# Side-chain edits to a nanobody against antibiotic biosynthesis monooxygenase

The site on this antibiotic biosynthesis monooxygenase posed a problem of mixed chemistry. Its helices, strands and loops placed aromatic and methionine side chains close to polar and charged ones, and covering such a surface risks burying polar groups without partners.

Target sequence: MAAFVQIIEYRTSKPDEVAALTEEFRKAREAAGDGEAPVRATTGQDRDDPGRFLSIVEFASYEAAMENSNRADTTEFAQKMMALCDGETKFHNLDVTQSMEYTR

Starting nanobody: QLQLVESGGGLVQAGGSLRLSCTASGFPFYMGWFRQGPGKEREFVASINFLIGFTYYADSVKGRFTISRDNAKNTLYLQMNSLKSEDTAVYYCAKGKNRLKKDGLLYYDEVDVWGKGTRVTVSS

The two are predicted to dock like this:
Amino acid sequence: MAAFVQIIEYRTSKPDEVAALTEEFRKAREAAGDGEAPVRATTGQDRDDPGRFLSIVEFASYEAAMENSNRADTTEFAQKMMALCDGETKFHNLDVTQSMEYTR
Amino acid sequence: QLQLVESGGGLVQAGGSLRLSCTASGFPFYMGWFRQGPGKEREFVASINFLIGFTYYADSVKGRFTISRDNAKNTLYLQMNSLKSEDTAVYYCAKGKNRLKKDGLLYYDEVDVWGKGTRVTVSS
């Protein structure tokens, strides 16, 4: 159950390079099997502004998000991502107040 | 809302050390320290962005000051060593807007929350 969510807004003209970098990072993190990782990460392209993307990253807790942020591999990933992005990146740091699952 | 509370200021002899603390009510990922000396404008001292691991220091404090964070206590620190009389100032904790420019620096106009300040006096 995620208790903390980070939403990251960015622009890129290189979405395939971003996707490849993200997949490489995910695989490396899974292979290492150490420490905290996101519960889920979802990335979407804005339908009304196709250069704009939002990544929704869910963590078990605020503390888990902080541990993830302190890792050297996270720092390296963030630096490579910034090189692929245009302009500034915006962050939203959210304590989850409600979480609902809809059954079919 | 987010509140920043500084502590640790005081009187110290030149060459001495002091550690400032800043407790945040919600811990943002982008923070820093500024200072304002007598009759001067508020100036940048140091910043840290924990999402990408960037730290930056004003040239006047490089090698003497260290910015850090204790995640368990939601506390930002400024370790000040080899203090000089020109370090005398009111020191302000600052939270940057939740935006990251490519260079990772915390610019004065990108600060959205200021602490009340803690006074540091360096005597000769």
């Amino acid at each position: 159950m995620a208790a903390f969510v980070q939403i990251i807004e960015y622009r890129t003209s290189k979405p395939d390079e971003v996707a490849a970098l993200t997949e490489e990072f995910r695989k490396a993190r899974e292979a290492a099997g150490d420490g905290e990782a996101p519960v889920r990460a979802t990335t979407g392209q804005d339908r009304d502004d196709p250069g704009r993307f939002l990544s929704i990253v869910e963590f078990a807790s605020y503390e888990a998000a902080m541990e993830n942020s302190n890792r050297a591999d996270t720092t390296e990933f963030a630096q490579k991502m910034m090189a692929l992005c245009d302009g500034e990146t915006k962050f939203h740091n959210l304590d989850v107040t409600q979480s609902m699952e809809y059954t079919r | 809302q987010l509140q920043l509370v500084e502590s640790g200021g005081g009187l110290v002899q030149a060459g001495g050390s002091l550690r400032l603390s800043c407790t945040a009510s919600g811990f943002p990922f982008y923070m820093g320290w500024f200072r304002q000396g007598p009759g001067k404008e508020r100036e940048f001292v140091a910043s840290i962005n924990f999402l990408i691991g960037f730290t930056y220091y004003a040239d006047s404090v490089k090698g003497r000051f260290t910015i850090s964070r204790d995640n368990a206590k939601n506390t930002l620190y400024l370790q000040m060593n080899s203090l000089k009389s020109e370090d005398t100032a009111v020191y302000y904790c600052a939270k940057g807007k939740n935006r990251l420019k490519k260079d990772g620096l915390l610019y004065y106009d990108e600060v959205d929350v200021w602490g009340k300040g803690t006074r540091v006096t360096v005597s000769s």

All structures here were computed, and every verdict on binding was a prediction drawn from a modelled interface, not a measurement. Numbering ran sequentially along each chain, with no antibody scheme. Each step edited the best binder so far, called the template, and was compared with it.

## Step 1

With phenylalanine 54 to histidine, arginine 99 to asparagine and leucine 100 to asparagine, predicted binding deteriorated. Neither this variant nor the start could be placed reliably on the target, so contacts could not explain the decline. The start remained the template.

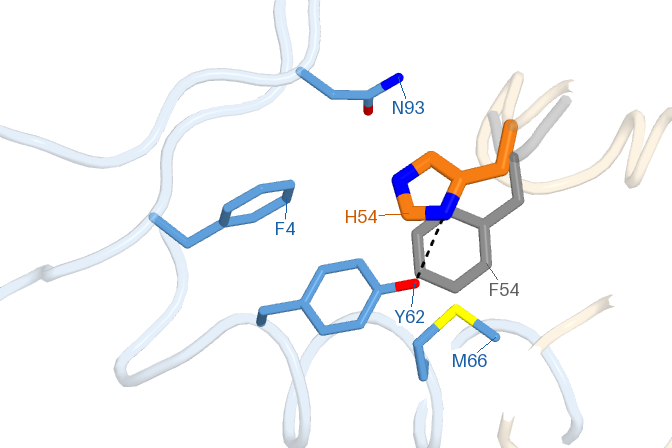
Phenylalanine 54 (gray) to histidine (orange) near target Phe4, Tyr62, Met66 and Asn93 (blue), with the old binder laid onto the new pose. Dashes in these pictures mark polar contacts in a single prediction; some don't hold up in repeat predictions, and the text doesn't count them.

## Step 2

Predicted affinity for the variant with phenylalanine 27 to isoleucine, isoleucine 52 to leucine and lysine 102 to leucine stayed about the same. Its placement was still too uncertain to interpret, and the edits were dropped.

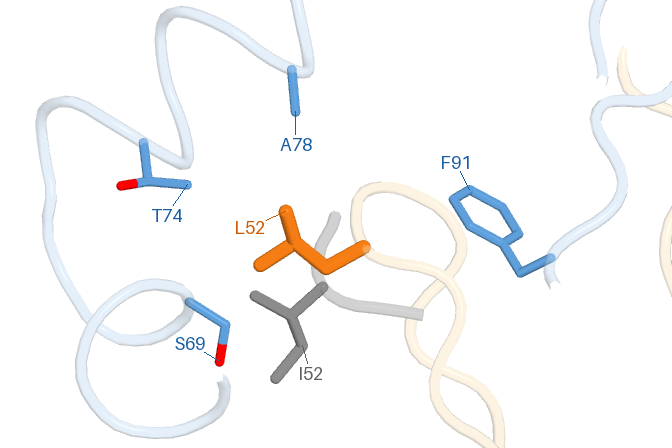
Isoleucine 52 to leucine, overlaid in the new pose, near target Ser69, Thr74, Ala78 and Phe91.

## Step 3

After phenylalanine 29 to tyrosine, glycine 53 to methionine and asparagine 98 to serine, the binder's modelled hold was essentially unchanged. No dependable interface emerged, and the template stood.

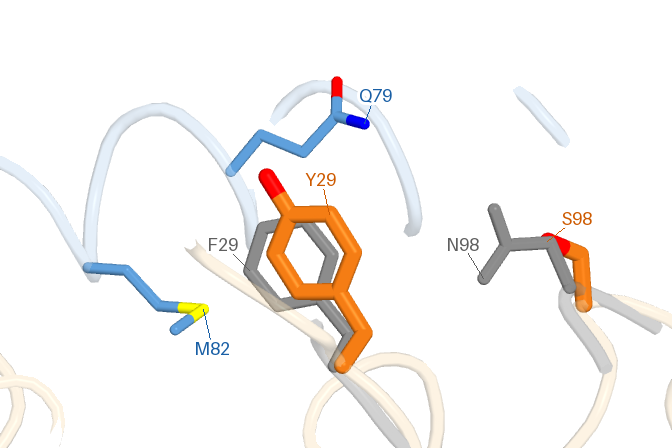
Phenylalanine 29 to tyrosine and asparagine 98 to serine, overlaid in the new pose, with target Gln79 and Met82.

## Step 4

Computed binding with leucine 51 to asparagine, isoleucine 52 to phenylalanine and asparagine 98 to aspartate improved greatly, and this variant became the template.

A defined interface appeared. Binder Asn51 lay against target Phe91 and hydrogen-bonded to Asn93 and, through its own backbone, to Ser69. Binder Phe52 settled among target Ile8, Ala78, Met82 and Phe91, its backbone bonding to Thr75. Binder Asp98 rested on target Phe91 and paired with it backbone to backbone. A ring in a nonpolar patch, with an amide reaching a polar neighbour, plausibly suited the site, but no edit could be credited alone.

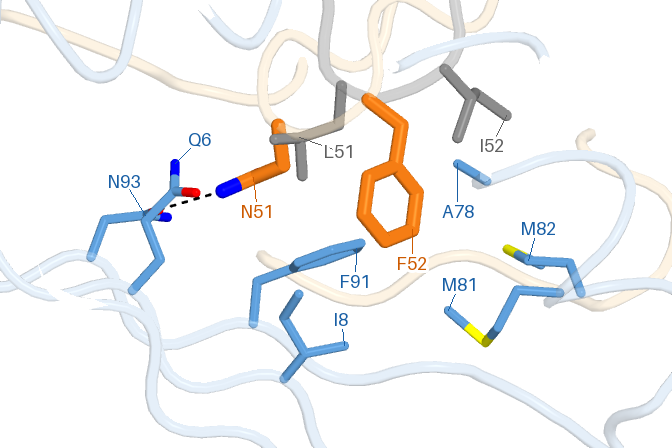
Isoleucine 52 to phenylalanine and leucine 51 to asparagine, with target Ile8, Ala78, Met82, Phe91 and Asn93.

## Step 5

Phenylalanine 52 to leucine and lysine 101 to glutamine left predicted binding roughly flat, and neither was kept.

Binder Leu52 still met target Ala78 and Phe91 but lost Ile8, Met82 and the bond to Thr75. Binder Gln101 replaced a salt bridge to target Glu88 with a hydrogen bond. A smaller hydrophobe and a neutral donor apparently sufficed.

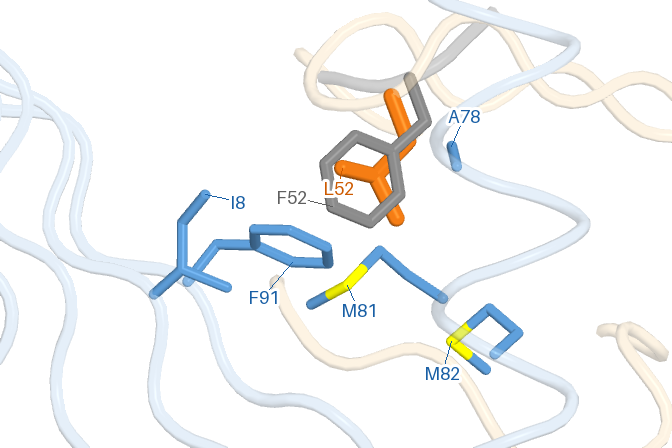
Phenylalanine 52 to leucine, with target Ile8, Ala78, Met82 and Phe91.

## Step 6

With phenylalanine 29 to glutamate and arginine 99 to glutamine, predicted binding deteriorated sharply, and the template stood.

Binder Phe29 had nestled against target Phe4, Tyr62, Met66 and Asn93, while binder Arg99 had formed a salt bridge with target Glu88. The variant had no reliable placement. Putting a carboxylate in a largely nonpolar cluster was a likely cost, though the lost bridge may have contributed.

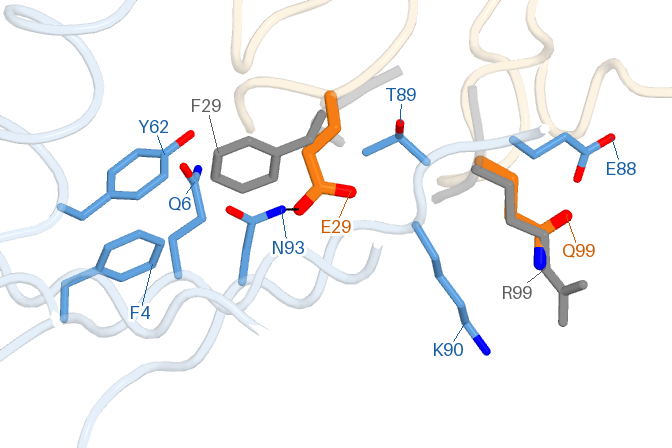
Phenylalanine 29 to glutamate and arginine 99 to glutamine, with target Phe4, Tyr62, Glu88 and Lys90.

## Step 7

Predicted affinity for the variant with asparagine 49 to phenylalanine and leucine 100 to glutamate fell steeply, and it was set aside.

Binder Asn49 had touched target Phe91. Binder Leu100 had covered target Met82 and Phe91 while pairing with the backbone of Thr89. The binding mode now became uncertain, perhaps because glutamate would have to shed water against nonpolar side chains, although this step could not separate that from the added bulk at 49.

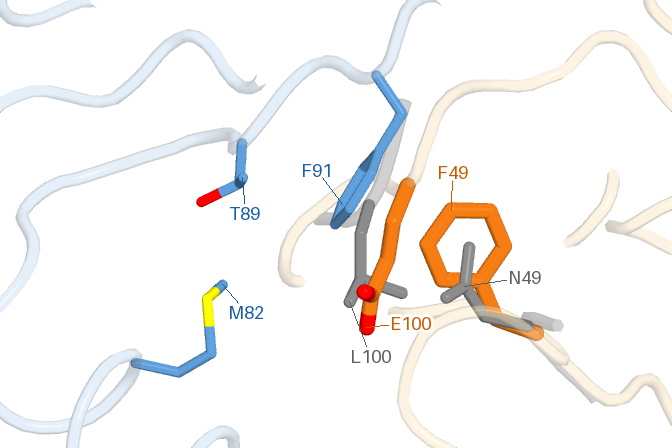
Leucine 100 to glutamate and asparagine 49 to phenylalanine, with target Met82, Thr89 and Phe91.

## Step 8

After arginine 99 to isoleucine and glutamate 110 to tyrosine, the modelled hold was stronger, and both edits entered the template.

Binder Arg99 had bridged to target Glu88 but also sat near the positive Lys90. Isoleucine kept the packing against both without that repulsion. Binder Tyr110 hydrogen-bonded to target Glu88, whereas the glutamate had made no lasting contact. Either change could have helped. Elsewhere, binder Asn51 and Asp98 gained bonds to target Gln6 and Asn93 respectively, while a few contacts lapsed, including binder Phe29 with target Phe4.

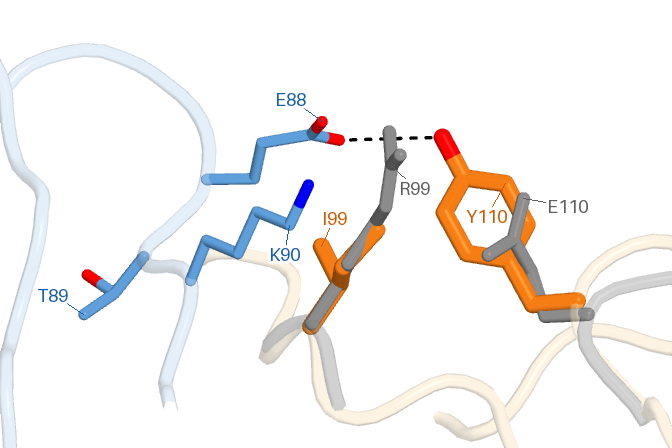
Arginine 99 to isoleucine and glutamate 110 to tyrosine, with target Glu88, Thr89 and Lys90.

## Step 9

Computed binding with phenylalanine 52 to leucine and phenylalanine 54 to asparagine worsened, so both were dropped.

Binder Phe54 had spread across target Thr75, Ala78, Gln79 and Met82, but asparagine only grazed this helical surface. Binder Leu52 kept nonpolar contacts while losing the bond to target Thr75. Since leucine had been tolerated in step 5, the missing ring at 54 seemed the likelier cause.

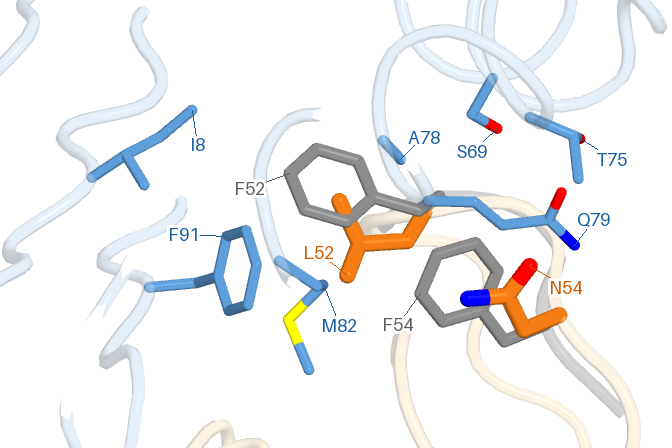
Phenylalanine 52 to leucine and phenylalanine 54 to asparagine, with target Thr75, Ala78, Gln79, Met82 and Phe91.

## Step 10

Phenylalanine 52 to proline and leucine 100 to glycine sent predicted binding far below that of the template, which was retained.

Binder Pro52 kept only target Phe91 and, having no amide hydrogen, could not donate a backbone bond. Binder Gly100 lost target Met82 and the pairing with Thr89. The whole nanobody shifted, pulling its Phe29 off target Tyr62, Met66 and Asn93, which suggested that one or both edited positions helped set the orientation.

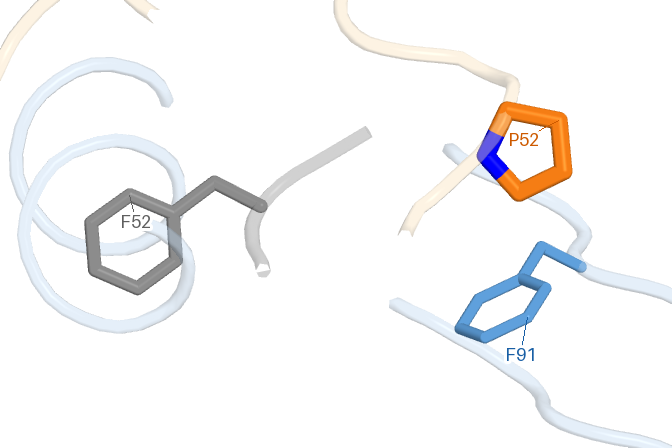
Phenylalanine 52 to proline, overlaid in the new pose, beside target Phe91.

## Step 11

With phenylalanine 29 to leucine and phenylalanine 54 to asparagine, predicted binding deteriorated, and neither edit was kept.

Binder Leu29 preserved the contacts with target Tyr62, Met66 and Asn93, whereas Asn54 merely brushed target Thr75. As in step 9, binder Asp98 also lost its bond to target Asn93. The repeated pattern pointed to position 54, without isolating it.

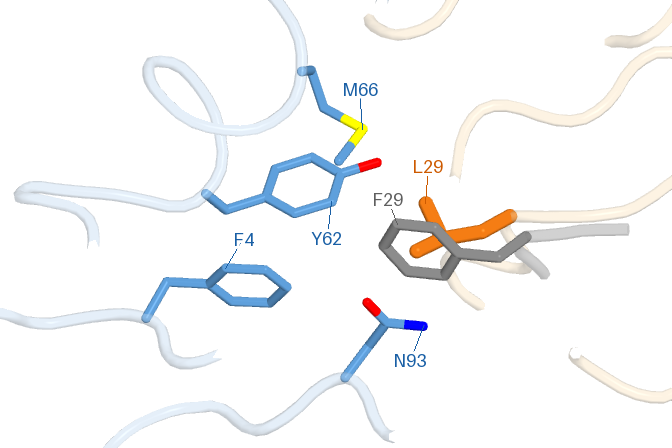
Phenylalanine 29 to leucine, with target Phe4, Tyr62, Met66 and Asn93.

## Step 12

Predicted affinity for the variant with asparagine 49 to phenylalanine and glycine 53 to asparagine went up, making it the template.

Binder Phe49 packed against target Phe91, which the asparagine had scarcely reached in the preceding template, while binder Asn53 only skimmed target Ser69, Asn70 and Thr75. Binder Phe29 regained target Phe4, though other contacts lapsed, including binder Asn51 with target Phe91 and binder Phe52 with target Ile8. Aromatic packing at 49 was a plausible source of the gain, and it cast suspicion on glutamate 100 for the loss in step 7.

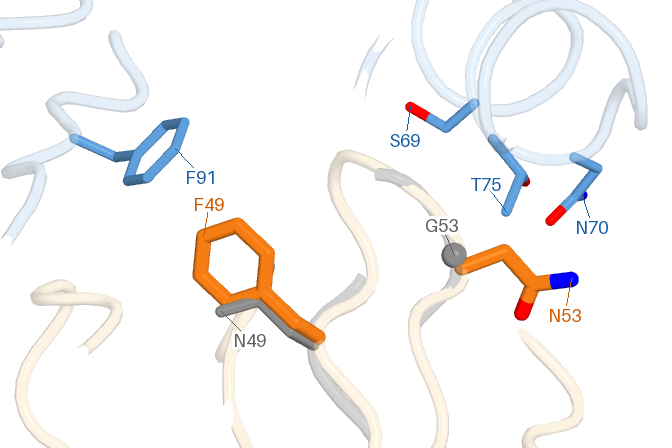
Glycine 53 to asparagine and asparagine 49 to phenylalanine, with target Ser69, Asn70, Thr75 and Phe91.

## Step 13

After aspartate 98 to alanine and isoleucine 99 to phenylalanine, the modelled hold was much weaker, and the template stood.

Binder Ala98 lost the backbone pairing with target Phe91, and binder Phe99 touched target Glu88 but no longer Lys90. Binder Lys101 and Tyr110 both let go of target Glu88. Because alanine can make the same backbone bonds as aspartate, the losses suggested a change in loop shape, which either edit might have caused.

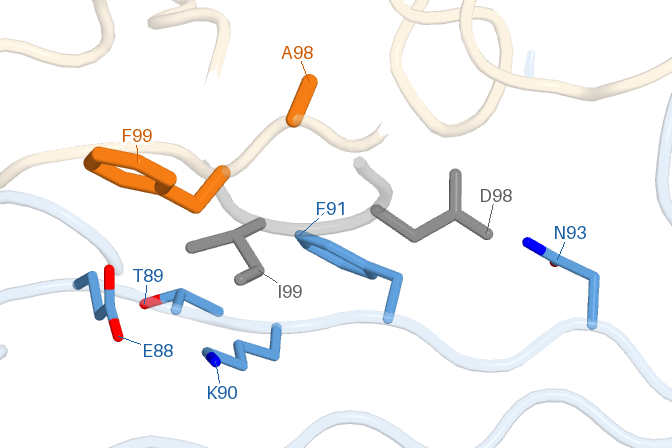
Isoleucine 99 to phenylalanine and aspartate 98 to alanine, with target Glu88, Lys90, Phe91 and Asn93.

## Step 14

Computed binding with phenylalanine 29 to lysine, aspartate 98 to serine and leucine 100 to valine worsened greatly, and all were discarded.

No trustworthy pose remained. The edits had put a charge where the binder met target Phe4, Tyr62 and Met66, and altered both residues that paired with the backbone of target Thr89 and Phe91. Any of these could have been costly.

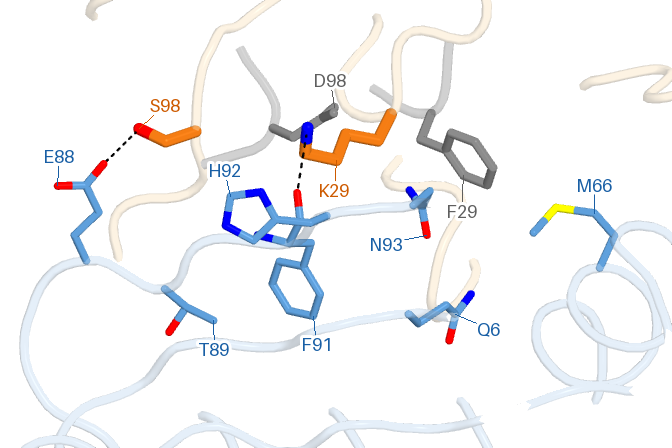
Phenylalanine 29 to lysine and aspartate 98 to serine, with target Gln6, Met66, Phe91 and Asn93.

## Step 15

Phenylalanine 52 to glutamine and isoleucine 99 to lysine brought predicted binding far down, leaving the template in place.

The variant could not be positioned with confidence. A polar amide had replaced the ring against target Ala78 and Phe91, and a positive charge had returned to the position beside target Lys90. Arginine at 99 had been compatible with a defined interface, so the loss of hydrophobicity at 52 seemed the stronger suspect.

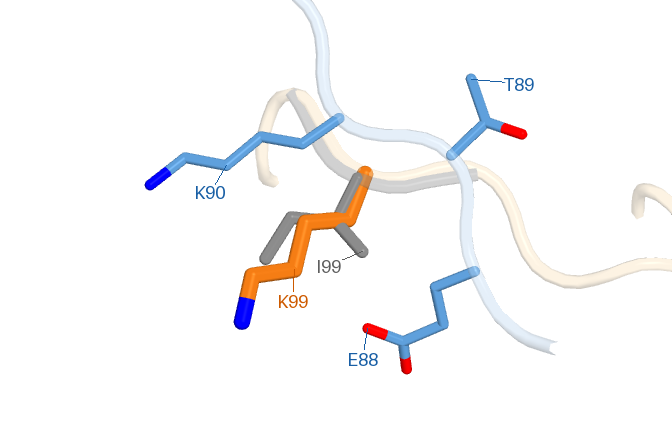
Isoleucine 99 to lysine, with target Glu88, Thr89 and Lys90.

## Step 16

With phenylalanine 29 to isoleucine and lysine 101 to asparagine, predicted binding deteriorated severely, and the edits were dropped.

Binder Ile29 left target Phe4, Tyr62 and Met66, while binder Phe27 moved against Tyr62. Binder Asn101 lost the salt bridge to target Glu88, and binder Asn51 its bond to target Asn93. Leucine at 29 and glutamine at 101 had kept their partners earlier, so isoleucine's branching near the backbone or asparagine's shorter reach may have mattered.

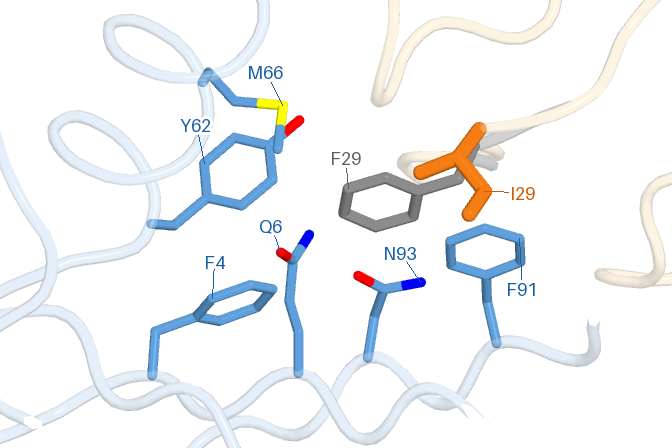
Phenylalanine 29 to isoleucine, with target Phe4, Tyr62, Met66, Phe91 and Asn93.

## The final design and the target's preferences

The best design was the template from step 12, which carried the edits of steps 4, 8 and 12. It had a confidently modelled interface and was predicted to bind far better than the start.

Final sequence: QLQLVESGGGLVQAGGSLRLSCTASGFPFYMGWFRQGPGKEREFVASIFFNFNFTYYADSVKGRFTISRDNAKNTLYLQMNSLKSEDTAVYYCAKGKDILKKDGLLYYDYVDVWGKGTRVTVSS

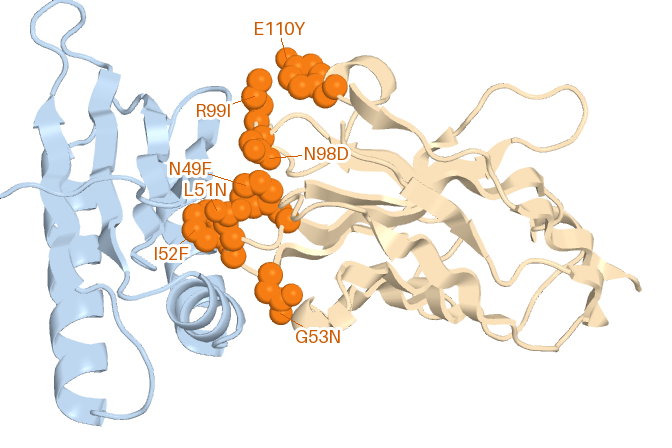
The final complex, with the target pale blue, the binder pale orange and side chains that differ from the start as orange spheres.

The predictions favored broad nonpolar coverage, although every step combined edits and the individual roles remained inferences. Binder Phe29 met target Phe4, Tyr62 and Met66, and binder Phe54 lay along the target's helical surface from Thr75 to Met82. Binder Phe49, Phe52 and Leu100 gathered around target Phe91, with leucine a possible substitute at 52.

They also favored polar partners around that core: binder Asn51 for target Ser69 and Asn93, the backbones of binder Asp98 and Leu100 for target Phe91 and Thr89, and long donors such as binder Lys101 and Tyr110 for target Glu88. Beside target Lys90, the preferred design carried an uncharged isoleucine at binder position 99.

On the binder, the predictions argued against charge at 29 or 100, proline or glutamine at 52, a small polar residue at 54, and edits from 98 to 100 that disturbed the backbone pairing with the target.